Researcher: This site on an endolysin mixes exposed aromatic rings with charged side chains and open backbone, so a binder has to cover greasy surface without stranding polar groups.

The target is: MSKSLKYGSGIVCGIAAIITLVQYQHPEIRTNQAGLEIIGNAEGCRRDPYKCPADVITVGIGSTEFGGEKIDPNRIYSDKEIAERWAKDLKIAESCVNRHFNGKDMNDNQFSGMTSAVFNMGCYNMRFYRNKQGQYVQTTIHKLAVNKQFEEMCHRLPDFIRASGKVLNGLVIRREKEKALCLTGLVAR

The starting minibinder is: VLDEERFKDFIRFILKTYGMDDSDEAVNEIYDLLAKNPKYSEAFSDDQIYDLAAMILDILDVYPNITLRKIKEMSLEEIFRLYARI

In silico complex, binder last:
């Protein structure tokens, strides 16, 4: 019997419950339910703070201090507190999509898929890479979004599958879900 | 730990992209703020510091009345709240 069974009831939060709180309390969040499900299921939800692989204190749904909200490592966070943190983190990711990817011209499925990718990868990683000559240049997905070629943009989401130089299967799966969401509704007129 | 040369190259690239002063003095001022100030350098991962640099430059690009000196006076919460309104 593992130690996680001994402590599991107070550590994990339900993604569906947090989505409901965010949608009710923060109607300004444009990311739709399908997008929120992709983010929540991929990031997971913990009420107790922990260290992510990058040694950064994390709580809730992939939330760090990078939104300006401190994390007390000795607390168990409520669903309401986790929903409030997630909404702030989502607004930062949505601002990136709007500012740099022409998000206001996207449909909701395109916007939600892109927001999930930005939430995961960070804004700068979605916009730029360092080429073989050591120079920073735009990513293909950023160029396509700037030119409002959003269908072609959606097909580039699978480009973002590496962490620390390695392909991660969890990123491959997540990018394919985001691409499928991003393309939803484009087949029909 | 941030690679100083690469991070300064990044800062300069964003400054150029926005048509801002990309002199060594301008680059070094932003570098010193983010890489040498424990408020930022001890709180965040390297990738988060890159994002923060780009976010600060977005704020300066969008709001011509906001200077880097003003940014230095703002809390992290204020900076992120301002960014979220772009």
């Amino acid at each position: 019997m593992s130690k996680s069974l001994k402590y599991g009831s107070g550590i994990v939060c339900g993604i569906a419950a947090i989505i409901t709180l965010v949608q009710y309390q923060h109607p300004e969040i444009r990311t739709n339910q399908a997008g929120l499900e992709i983010i929540g299921n991929a990031e997971g939800c913990r009420r107790d703070p922990y260290k992510c692989p990058a040694d950064v204190i994390t709580v809730g749904i992939g939330s760090t201090e990078f939104g300006g909200e401190k994390i007390d490592p000795n607390r168990i966070y409520s669903d309401k507190e986790i929903a409030e943190r997630w909404a702030k983190d989502l607004k930062i990711a949505e601002s990136c999509v709007n500012r740099h990817f022409n998000g206001k011209d996207m449909n909701d499925n395109q916007f939600s898929g892109m927001t999930s990718a930005v939430f995961n990868m960070g804004c700068y990683n979605m916009r730029f890479y360092r080429n073989k000559q050591g120079q920073y240049v735009q990513t293909t997905i950023h160029k396509l979004a700037v030119n409002k070629q959003f269908e072609e943009m959606c097909h580039r989401l699978p480009d973002f599958i590496r962490a620390s130089g390695k392909v991660l299967n969890g990123l491959v799966i997540r990018r394919e879900k985001e691409k499928a969401l991003c393309l939803t509704g484009l087949v029909a007129r | 730990v941030l690679d100083e040369e690469r991070f300064k190259d990044f800062i300069r690239f964003i400054l150029k992209t926005y048509g801002m002063d990309d002199s060594d003095e301008a680059v070094n001022e932003i570098y010193d703020l983010l890489a040498k100030n424990p408020k930022y350098s001890e709180a965040f991962s390297d990738d988060q510091i890159y994002d923060l640099a780009a976010m600060i430059l977005d704020i300066l690009d969008v709001y011509p009345n906001i200077t880097l000196r003003k940014i230095k006076e703002m809390s992290l919460e204020e900076i992120f709240r301002l960014y979220a309104r772009i």

Modeller: All structures and binding effects here are computed, not measured, and may be mistaken. Each substitution is made in the binder's working design, the best so far, and judged against it.

Researcher: Does Arg6Met make this a better binder?

Modeller: No, it's predicted to be no different. Methionine removes a like-charge pairing with target Arg130, still packs against it, and keeps the backbone hydrogen bond to target Tyr136. That repulsion apparently costs little.

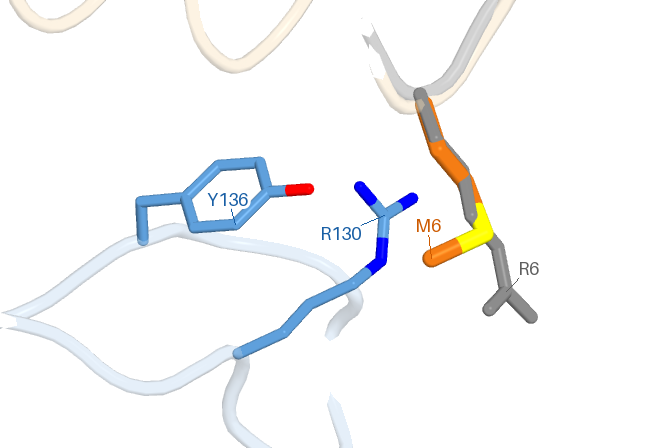
Arg6Met beside Arg130 and Tyr136, with the old side chain gray, the new one orange and target residues blue. Here and below, any dashes link polar atoms that lie close in one sampled model; the discussion ignores those that don't recur across predictions.

Researcher: Does Gln48Val improve affinity?

Modeller: No, predicted affinity drops sharply. Glutamine hydrogen-bonds to target Thr64 and lies against Phe66, whereas valine keeps only the packing. Binder Asp9 also loses its salt bridge to target Arg130.

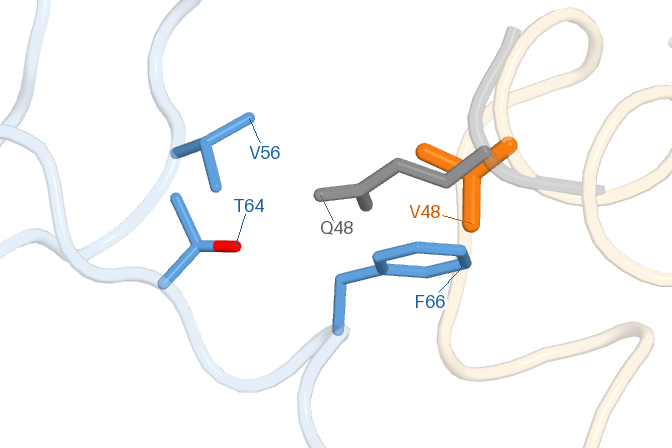
Gln48Val with target Val56, Thr64 and Phe66.

Researcher: Which way does binding move with Gln48Glu?

Modeller: Steeply downward, in the prediction. Glutamate keeps both the Thr64 bond and the Phe66 packing, while binder Asp9 leaves target Tyr136. The contacts hardly explain such a fall; partly burying a charge may be the cost.

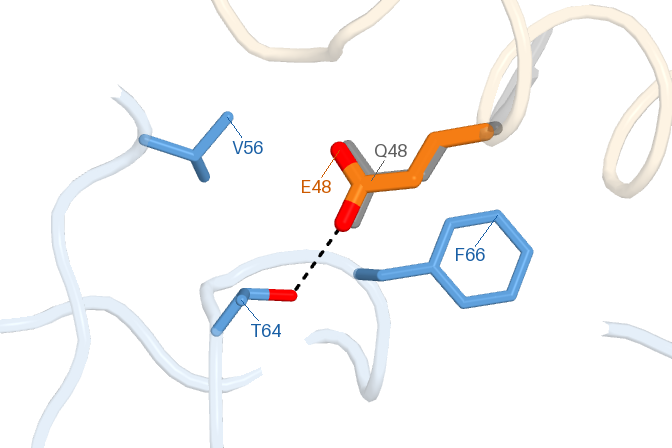
Gln48Glu with target Val56, Thr64 and Phe66.

Researcher: Is Gln48His a better binder?

Modeller: No, a far worse one, as modelled. Histidine reaches target Phe66 but, although polar, misses the Thr64 bond. Elsewhere, binder Leu76 replaces Phe80 against target Gly68.

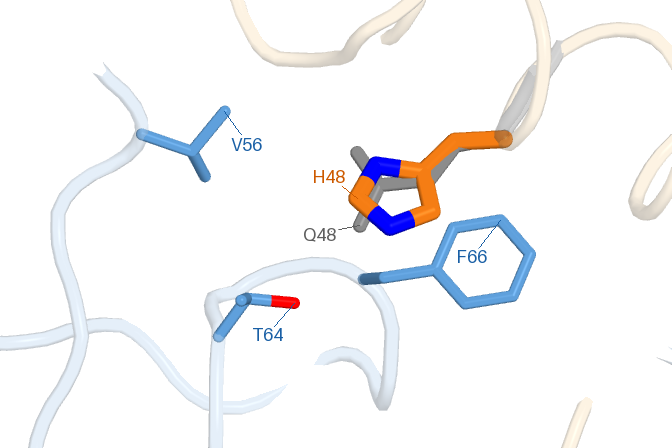
Gln48His with target Val56, Thr64 and Phe66.

Researcher: Does affinity improve with Phe13Pro?

Modeller: No, it's expected to drop a long way. Phenylalanine rests on target Phe128 and Tyr136, but the proline variant cannot be placed reliably. Proline lacks a backbone NH and plausibly disrupts the binder's first helix.

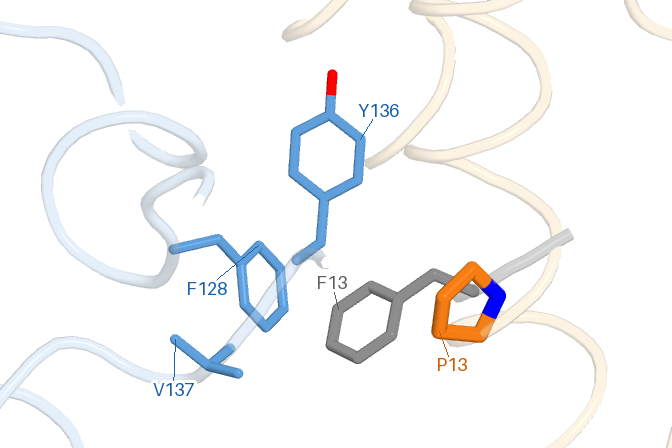
Phe13Pro laid onto the earlier design's pose, with target Phe128, Tyr136 and Val137.

Researcher: In which direction does Phe80Tyr shift binding?

Modeller: Neither, by prediction. The ring stays against target Phe66, Gly67 and Ile92, cedes Gly68 to binder Leu76, and gains a hydrogen bond to the Phe66 backbone. Losses nearby, including binder Tyr83's contact with Ile92, may offset that.

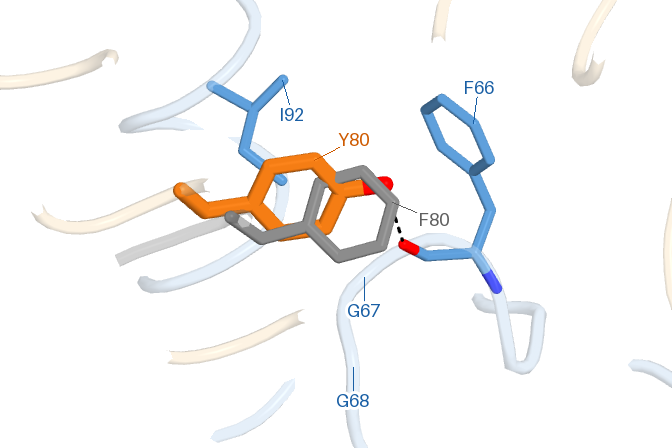
Phe80Tyr with target Phe66, Gly67, Gly68 and Ile92.

Researcher: Does Ile86Leu make a better binder?

Modeller: Yes, it's predicted to, and it becomes the working design. Both isomers lie against target Arg99. The backbone hydrogen bond to target Ser95 passes from binder Ala84 to Tyr83, and Asp9's salt bridge goes. Leucine may seat the binder's tail better, but the contacts give no clear reason.

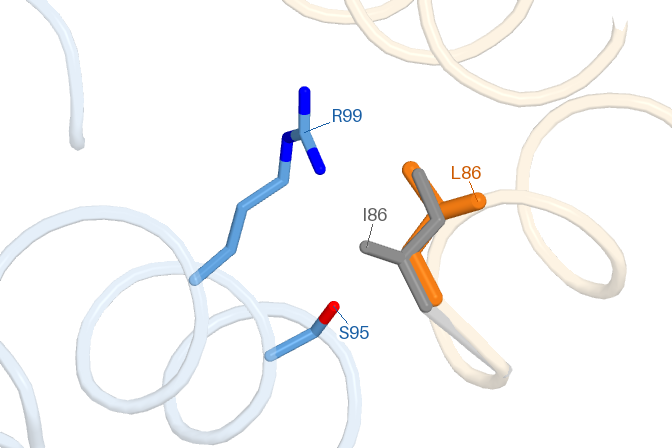
Ile86Leu with target Ser95 and Arg99.

Researcher: Can you tell me whether Met20Leu improves affinity?

Modeller: It doesn't; computed affinity drops, so methionine stays. Neither residue at this loop position makes lasting contact with the target. The effect may come through the binder's own fold.

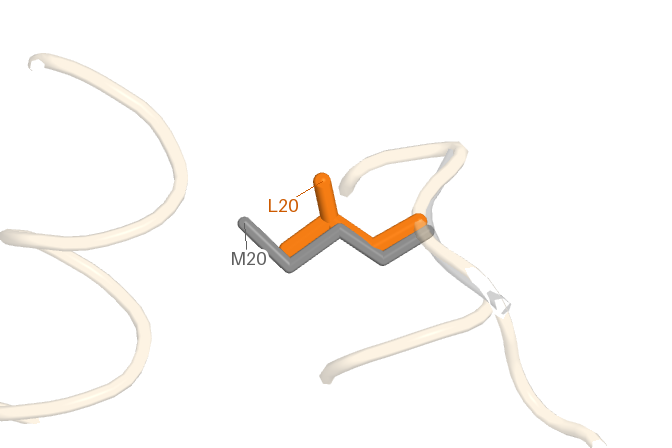
Met20Leu, with no target residue close enough to be drawn.

Researcher: Which way does binding go for Gln48Ile?

Modeller: Far downward, as predicted. Isoleucine packs against target Phe66 but cannot hydrogen-bond to Thr64, and binder Asp47 and Asp51 lose packing on target Tyr124 and Cys123, respectively. Taken together, the substitutions here suggest a need for glutamine's combination of reach, hydrogen bonding and neutrality.

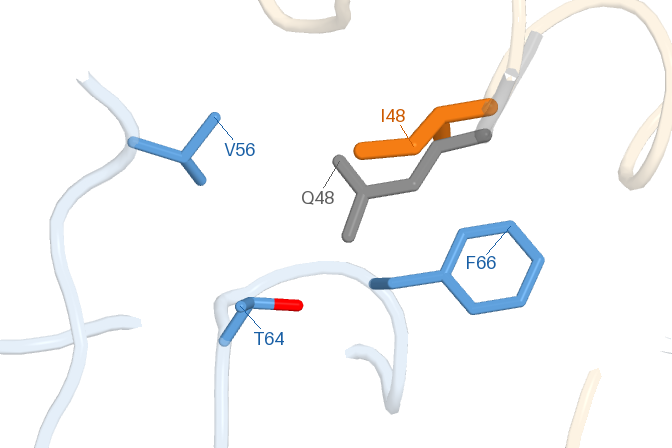
Gln48Ile with target Val56, Thr64 and Phe66.

Researcher: Is the binder better with Tyr50Phe?

Modeller: No, the prediction is much the same. Removing the hydroxyl removes a hydrogen bond to target Tyr136, but the ring still meets Tyr124, and binder Asp9 regains its salt bridge to target Arg130. The hydroxyl seems dispensable.

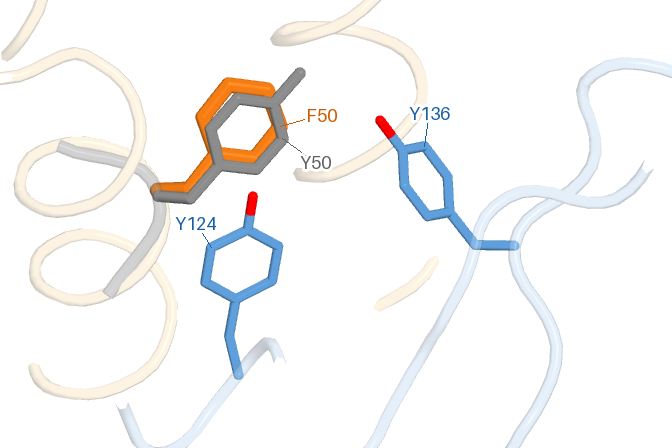
Tyr50Phe with target Tyr124 and Tyr136.

Researcher: Does Phe13Met raise affinity?

Modeller: No, predicted affinity is steady. Methionine covers target Phe128 and Tyr136 as the ring does, so aromaticity appears unnecessary. Binder Ile14 leaves Phe128, while Tyr50 gains packing on Tyr136.

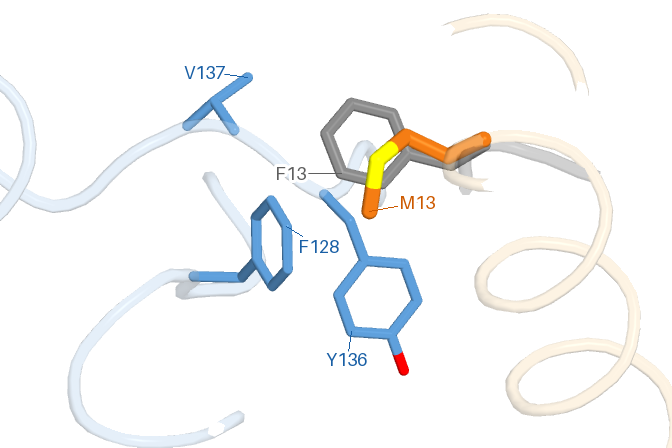
Phe13Met with target Phe128, Tyr136 and Val137.

Researcher: For Ala54Leu, what is the direction of any change?

Modeller: Upward: modelled binding improves, and Leu54 joins Leu86 in the working design. Alanine makes no steady contact, whereas leucine reaches from the fourth helix to target Tyr124 and Phe128. Covering those rings probably outweighs the loss of binder Asp47's contacts with Tyr124. At target Tyr136, binder Tyr50 gains packing as Asp9 loses it.

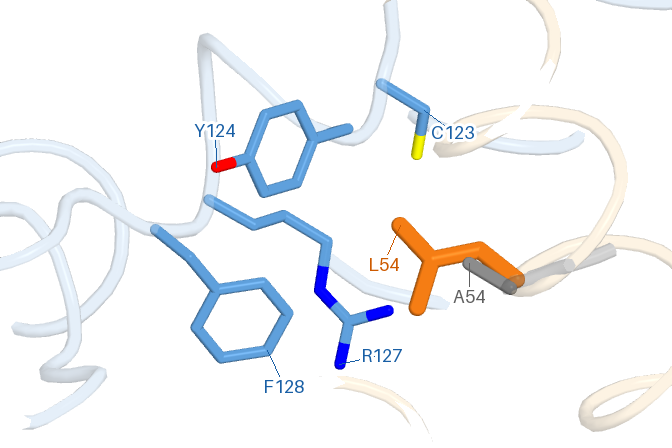
Ala54Leu with target Cys123, Tyr124, Arg127 and Phe128.

Researcher: Does Phe80Thr give a better binder?

Modeller: Yes, by prediction it does, and it enters the working design. Threonine keeps target Gly67 and Ile92 and hydrogen-bonds to the Gly67 backbone, while binder Leu76 takes over Phe66 and Gly68. Tyrosine also finds a backbone bond here without a gain, so threonine's smaller size may be what suits this glycine-rich stretch.

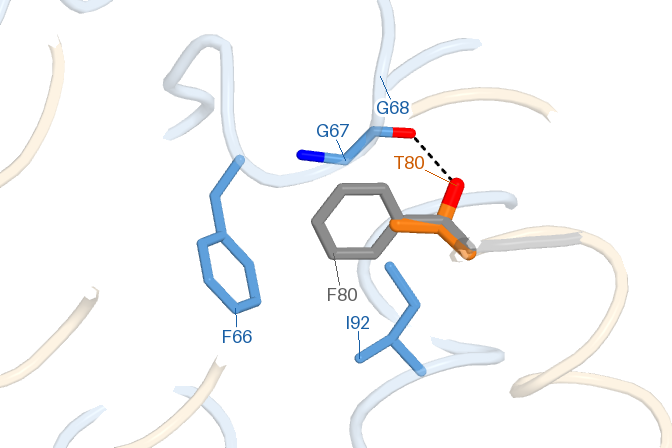
Phe80Thr with target Phe66, Gly67, Gly68 and Ile92.

Researcher: Is affinity improved by Leu86Met?

Modeller: No, it's expected to hold steady, and leucine stays. Methionine only grazes target Ser95 and Arg99, where leucine lies against Arg99. Close packing at this end seems not to be decisive.

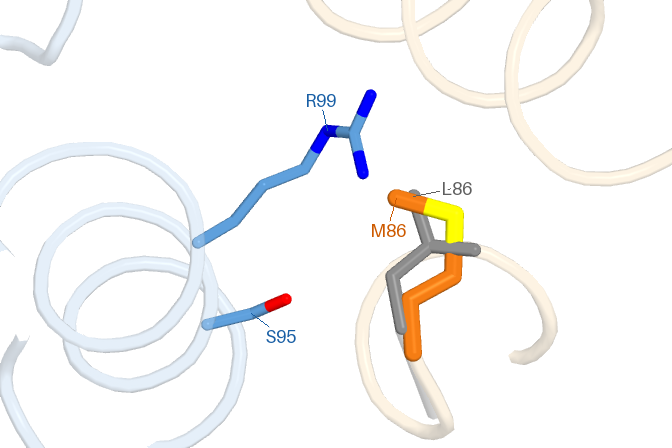
Leu86Met with target Ser95 and Arg99.

Researcher: Which way does Arg6Glu move binding?

Modeller: There's no predicted change in either direction. Glutamate turns the like-charge pairing with target Arg130 into a salt bridge and keeps the other contacts, though binder Tyr18 loses its hydrogen bond to target Arg127. Positive, neutral and negative residues all fare alike here, perhaps because water screens the charges.

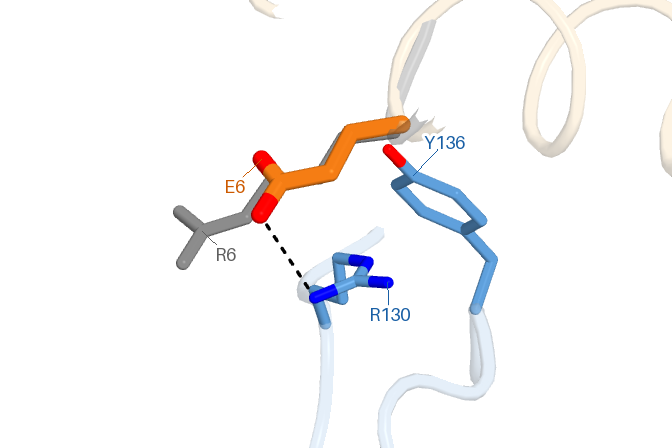
Arg6Glu with target Arg130 and Tyr136.

Researcher: Does Phe13Tyr make the binder better?

Modeller: No, it's modelled as no different. The ring still sits on target Phe128 and Tyr136, and its hydroxyl finds no partner on the target. Binder Tyr18 again loses its bond to target Arg127.

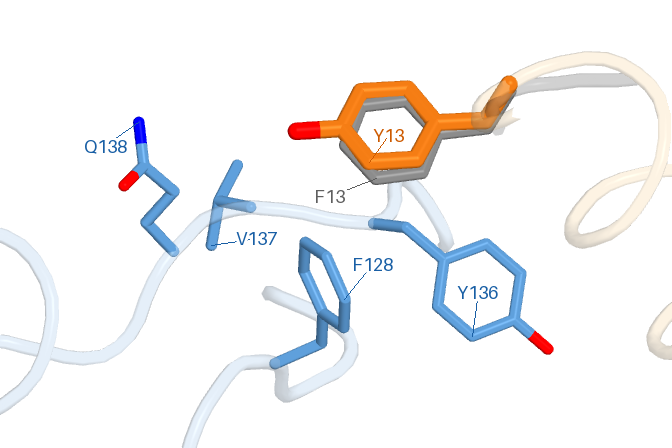
Phe13Tyr with target Phe128, Tyr136, Val137 and Gln138.

Researcher: Does Glu77Asp improve affinity?

Modeller: No, computed affinity is steady. Both acids touch target Gly68, form a salt bridge with Lys88 and sit near the like-charged Glu69. Binder Thr80 gains a hydrogen bond to Lys88 and binder Arg81 a salt bridge to Glu69, without evident benefit, so glutamate stays.

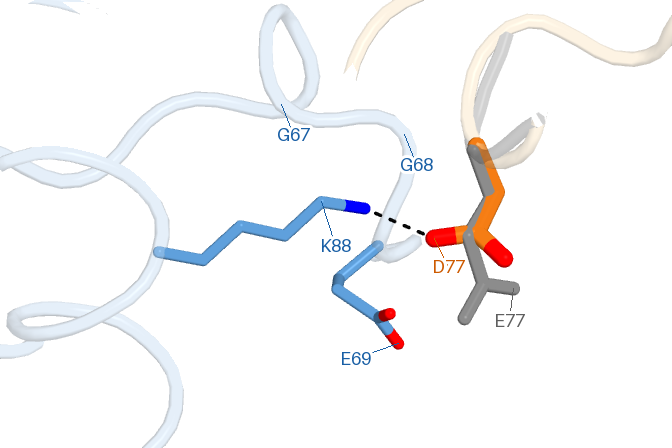
Glu77Asp with target Gly67, Gly68, Glu69 and Lys88.

Researcher: Which design is best overall?

Modeller: The one carrying Ala54Leu, Phe80Thr and Ile86Leu. It's predicted to bind far better than the start, with a confidently modelled interface.

Its sequence is: VLDEERFKDFIRFILKTYGMDDSDEAVNEIYDLLAKNPKYSEAFSDDQIYDLALMILDILDVYPNITLRKIKEMSLEEITRLYARL

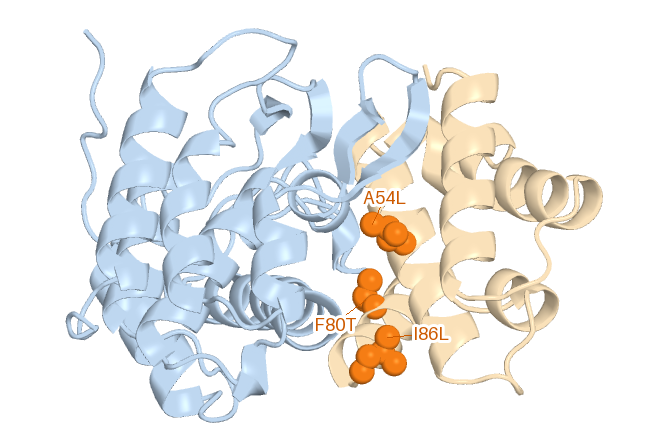
The final complex, with the target pale blue, the binder pale orange and the side chains that differ from the start as orange spheres.

Researcher: What does this target want from a binder?

Modeller: The predictions favor hydrophobic cover for target Tyr124, Phe128 and Tyr136, supplied by binder Phe10, Phe13, Tyr50 and Leu54. Position 13 accepts phenylalanine, tyrosine or methionine, and position 50 can do without its hydroxyl.

Around target Thr64 to Gly68 they are more particular: glutamine at binder position 48, and small, polar threonine at 80, with Leu76 against target Phe66. At the binder's tail, leucine or methionine is preferred to isoleucine. Binder Asp51 bonds to the target backbone, and Asp58 and Asp61 pair with target Arg99, though these go untested.

The predictions argue against replacing binder Gln48, even with glutamate, putting proline at 13, or exchanging Met20 for leucine. Extra salt bridges to target Arg130 or Glu69 bring no expected gain.